Substitutions in a minibinder against an Anaerosporobacter amidase

The target is a nicotinamidase-related amidase from Anaerosporobacter, and this sequence may be just one domain of it: MKYAIVVVDVQQALMNDGLYIKEEFVSNIQDMLQFGREKNLEIIYVRHDDGKGEALTKGAPGYDVFDGIAPEDGEIVFDKSYNSIFKKTGLKEYLKEKYITNLIIMGLQTEYCIDATLKAGVEHGYRMIVPVGTITTRDNGEFTARQLNEFYQYTIWNGRFAKVLPINKVKELI

The starting design is a 74-residue minibinder: MSDDLEKFEGQDLSDPDDLFVVLFFIEDELEERFGDSLSLAEIREYAALAEGWFRNDGMSIADALAELFRRAAR

The site on the target combines strand residues (Y3, N102, R127, I129 and K163 to L165), helix residues (K169, E172 and L173) and loop residues such as M1 and P166, so hydrophobic side chains lie among charged ones. The binder meets it mainly through helix 2. All structures and binding effects here are computed rather than measured, and they may be mistaken. Each variant is made from the best design so far, the incumbent, and compared with it.

The binder bearing D28F, in helix 2, is predicted to underperform the starting design. D28 rests against target M1, while the variant cannot be placed reliably. An aromatic ring may be too bulky there, and D28 stays.

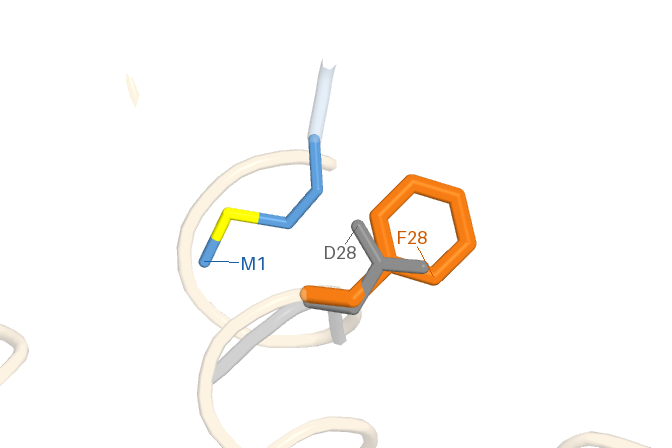
D28F near target M1, overlaid on the earlier pose, with the old side chain gray, the new one orange and the target residue blue. Each close-up shows one of several predicted models, with close polar atoms joined by dashes; some don't hold up in repeat predictions, and the text doesn't count them.

The predicted affinity conferred by F8Y, in helix 1, exceeds that of the incumbent. F8 only grazes target E172, whereas Y8 hydrogen bonds to target K169 and E172. Tyrosine keeps the ring and adds a hydroxyl that can both donate and accept, which plausibly suits this charged pair. Binder F20 also gains contact with target R127, and binder V21 with target K169, while binder D18 no longer sits close to the like charge of target E172. F8Y is carried forward.

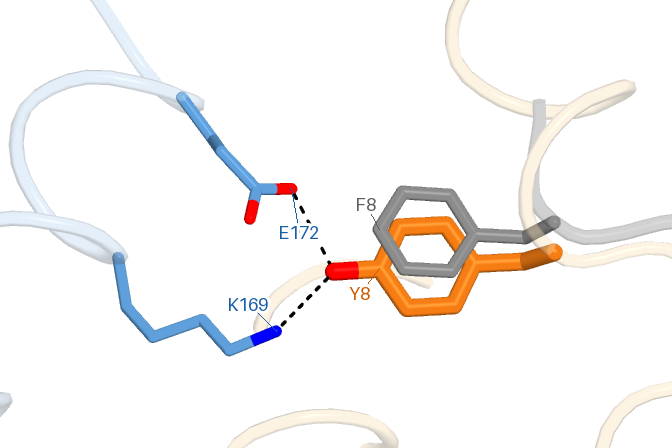
F8Y with target K169 and E172.

The variant with G10N in a loop and V21I in helix 2 is expected to engage the target about as strongly as the incumbent. Position 10 makes no lasting contact either way, and I21 lies against target K169 and L173 just as valine does. Binder Y8 loses its hydrogen bond to target K169 at no evident net cost. Neither substitution is kept.

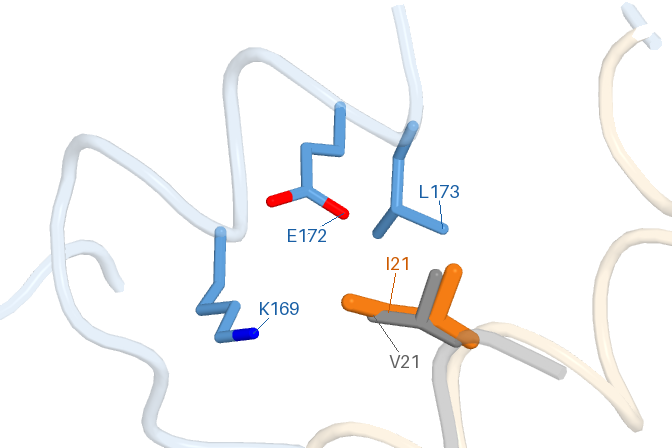
V21I with target K169, E172 and L173.

Carrying V21D and F25Y, both in helix 2, the binder is predicted to attach far less firmly. In the incumbent, V21 sits against target K169 and L173, and F25 skims target E172 and L173. The variant has no dependable binding mode. Burying a carboxylate against leucine is a likely penalty, though the tyrosine may contribute.

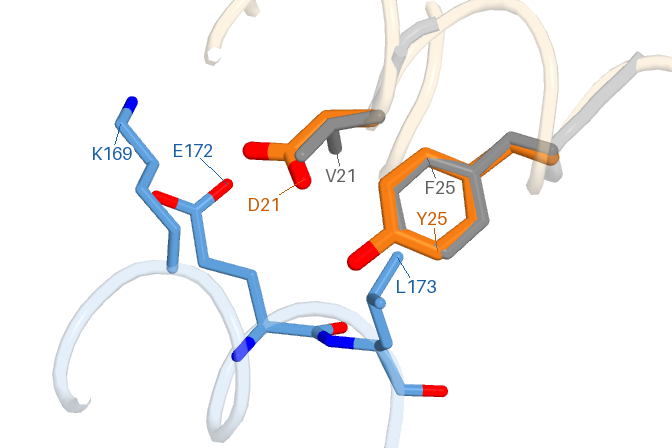
V21D and F25Y overlaid on the earlier pose, with target K169, E172 and L173.

The binder bearing D4K, in helix 1, performs like the incumbent in the modelling. D4 has no stable contact, and K4 only brushes target E172 and L173. The position seems too peripheral for this charge reversal to matter, and D4 is retained.

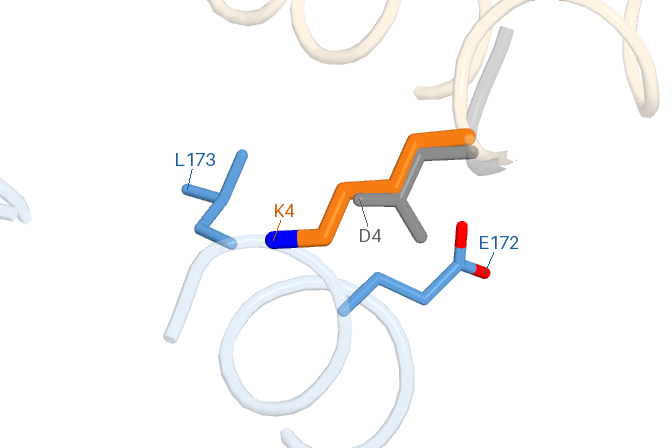
D4K with target E172 and L173.

The computed affinity conferred by D18L and F20M, in helix 2, trails the incumbent's by a wide margin. D18 forms a salt bridge with target K169, and F20 lies across target R127, K163 and L165. Leucine cannot pair with a charge, and methionine replaces a flat ring with a flexible chain. Either loss could explain why no convincing complex emerges.

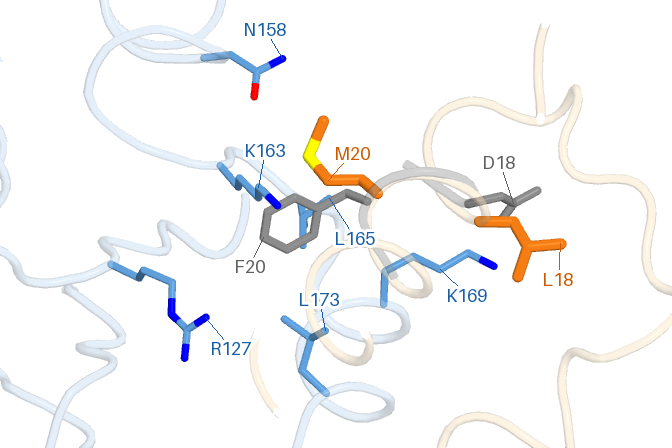
D18L and F20M with target R127, N158, K163, L165, K169 and L173.

The variant with E31T in helix 2 and R44E in helix 3 is predicted to bind about as strongly as the incumbent. T31 gives up the hydrogen bond from E31 to the backbone of target M1. R44E removes a positive charge near target R127, but the glutamate hardly reaches that arginine. Elsewhere, binder F24 gains a backbone hydrogen bond to target R127 and contact with target I129, and binder F20 trades target R127 for N158. The links from binder Y8 to target K169 and from binder D17 to target K163 are lost. Gains and losses may cancel, and the incumbent stands.

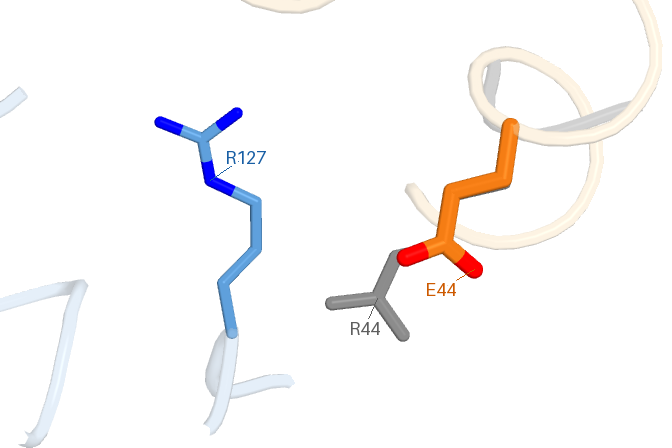
R44E with target R127, the earlier binder overlaid on the new pose.

Carrying V21I alone, the binder is expected to attach about as firmly as the incumbent. Contact with target K169 and L173 persists, and binder Y8 again loses its hydrogen bond to target K169. The extra carbon appears tolerated without adding anything, so V21 stays.

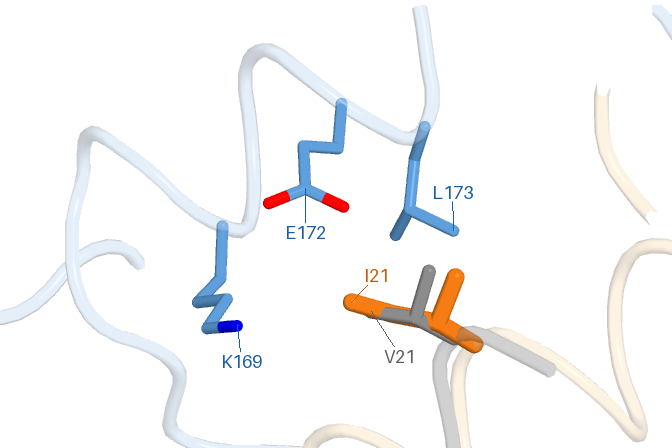
V21I alone, with target K169, E172 and L173.

The binder bearing Y8L and D28N is predicted to underperform the incumbent. L8 has no lasting contact where Y8 hydrogen bonds to target K169 and E172, while N28 still touches target M1. Binder Q11 takes up hydrogen bonds to that same charged pair, apparently without making up the difference. Losing tyrosine is the more visible explanation, but losing the charge at position 28 could also matter. Both substitutions are dropped.

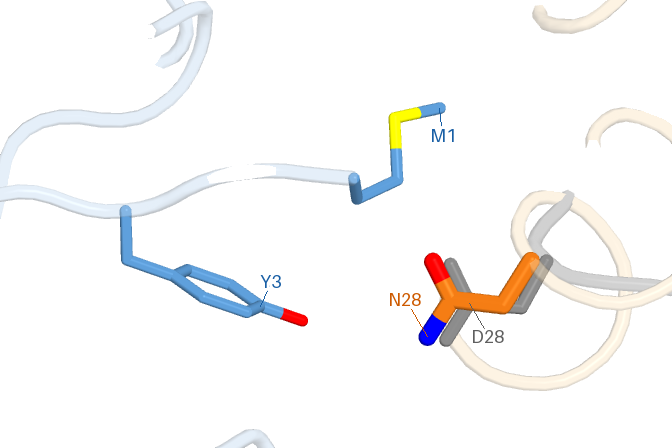
D28N with target M1 and Y3.

The modelled affinity conferred by D18Y and E27W, in helix 2, falls far below the incumbent's. D18 pairs with target K169, and E27 pairs with target R127 while touching target M1. With aromatics in both places, the binder finds no reliable position. Removing these salt bridges probably hurts, although their separate contributions are unknown.

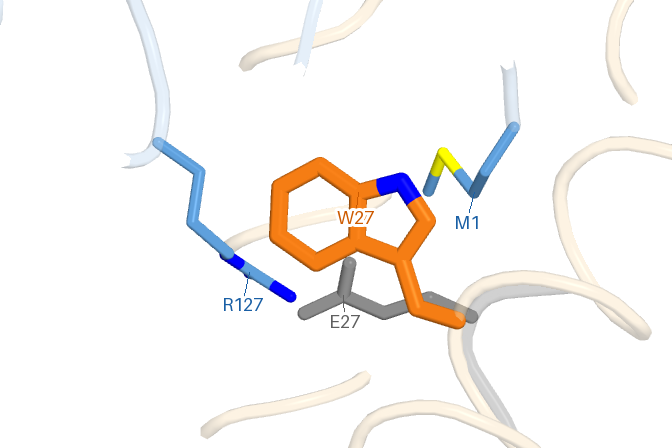
E27W overlaid on the earlier pose, with target M1 and R127.

The F20W and F24W variant is predicted to engage the target much less strongly than the incumbent. F20 covers target R127, K163 and L165, and F24, a turn further along helix 2, meets target M1, Y3, N102, R127 and L173. No trustworthy arrangement is found for the variant, perhaps because the larger rings keep the helix from seating.

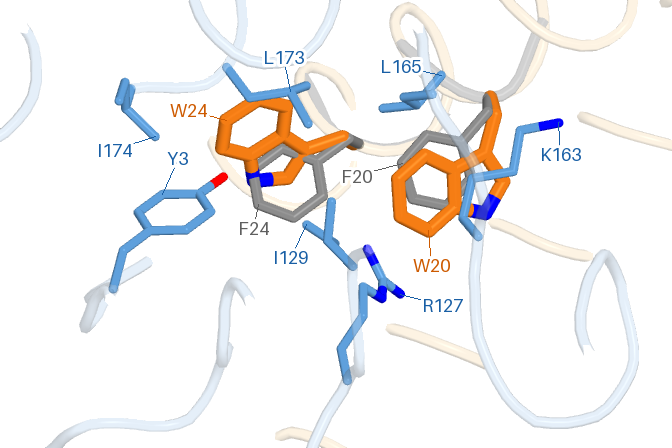
F20W and F24W overlaid on the earlier pose, with target Y3, R127, I129, K163, L165, L173 and I174.

Carrying D17W and V21F, in helix 2, the binder is expected to attach far less firmly. D17 forms a salt bridge with target K163 and rests on target L165 and P166, while V21 fits against target K169 and L173. The variant's placement is uncertain, and the lost charge, the added bulk or both could be responsible.

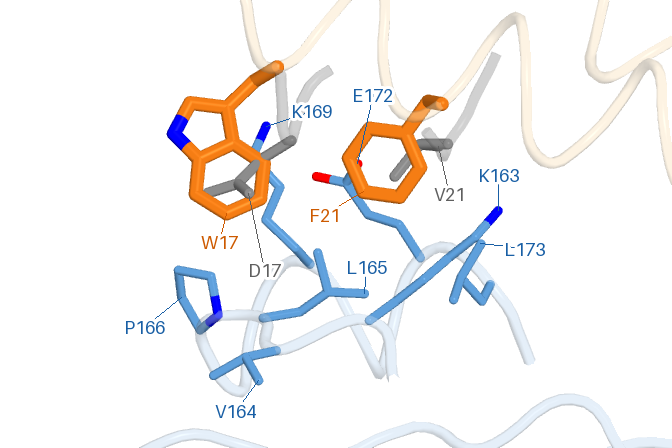
D17W and V21F with target K163 to P166, K169, E172 and L173.

The binder bearing F24W alone is predicted to underperform the incumbent badly. F24 is surrounded by target M1, Y3, N102, R127 and L173, and with tryptophan there is no credible docked structure. This substitution is thus enough for a large loss without F20W, which suggests limited room at position 24.

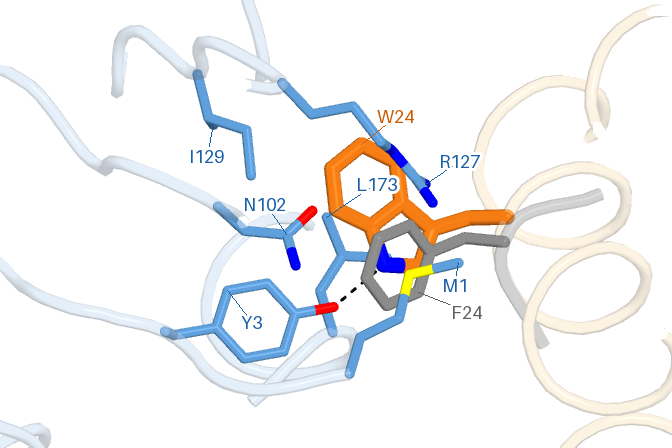
F24W with target M1, Y3, N102, R127, I129 and L173.

The predicted affinity conferred by V21T and E31I lags far behind the incumbent's. Threonine puts a hydroxyl where V21 meets target K169 and L173, and isoleucine cannot make the E31 side chain's hydrogen bond to the backbone of target M1. The complex is left poorly defined. Since the earlier variant containing E31T loses that bond and holds level, polarity at position 21 is the likelier cause, though it is not tested alone.

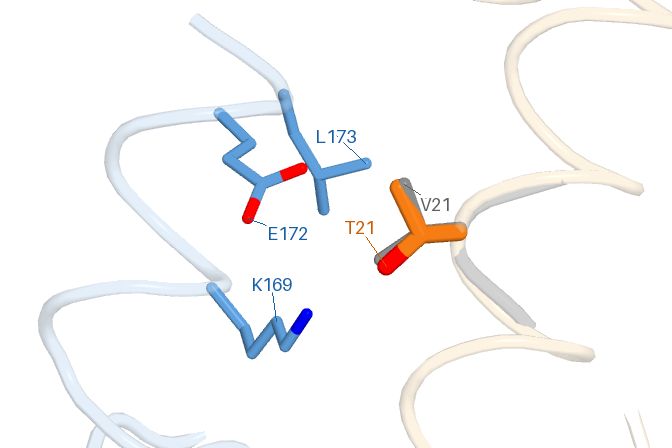
V21T overlaid on the earlier pose, with target K169, E172 and L173.

The variant with F24V and, in helix 3, R55K is predicted to engage the target far more strongly than the incumbent. Of the target residues around F24, valine keeps only L173, and binder D28 loses contact with target M1. Position 55 has no steady contact before or after. These contacts do not explain the gain. A smaller residue at 24 may let helix 2 settle better, which would fit the F24W result, but neither substitution is isolated. Both are carried forward.

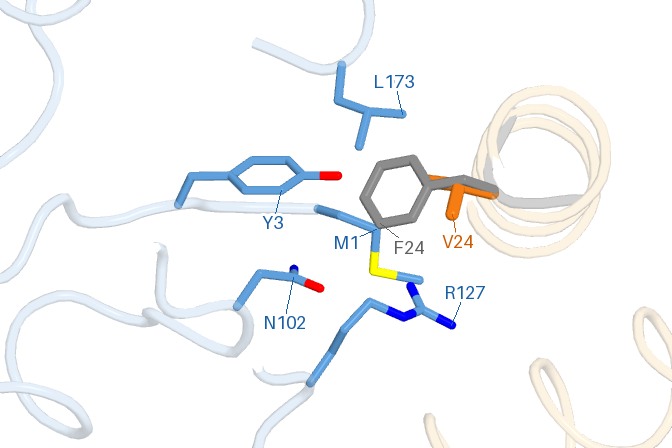
F24V with target M1, Y3, N102, R127 and L173.

The best design overall carries F8Y, F24V and R55K, has a confidently modelled interface and is predicted to bind far better than the start: MSDDLEKYEGQDLSDPDDLFVVLVFIEDELEERFGDSLSLAEIREYAALAEGWFKNDGMSIADALAELFRRAAR

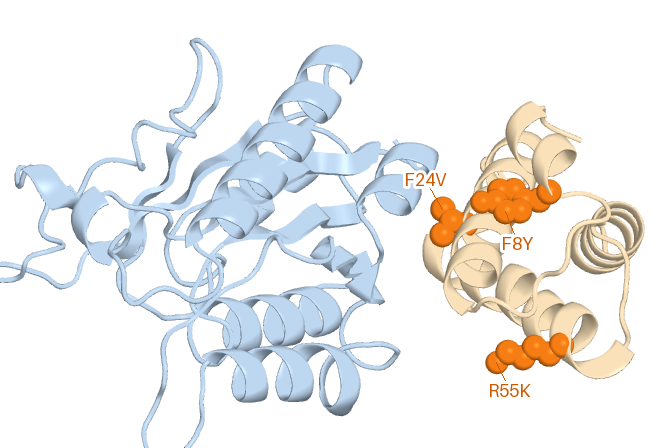
The final complex, with the target pale blue, the binder pale orange and side chains that differ from the start as orange spheres.

For this target, the predictions favor a binder helix with a modestly sized hydrophobic face: F20 against target R127, K163 and L165, and V21, V24 and F25 around target L173. Position 21 accepts valine or isoleucine. Acidic residues border that face, with binder D17, D18 and E27 pairing with target K163, K169 and R127, respectively, though the evidence for each comes from paired substitutions. Tyrosine at binder position 8 is favored for reaching target K169 and E172. At the edge of the final model, binder E31 and L40 meet target M1, and binder R44 hydrogen bonds to target N102.

The predictions argue against tryptophan at binder position 24 and phenylalanine at 28. Less directly, they also disfavor polar or aromatic residues at 21, methionine or tryptophan at 20, and trading the salt-bridging acids for hydrophobic side chains.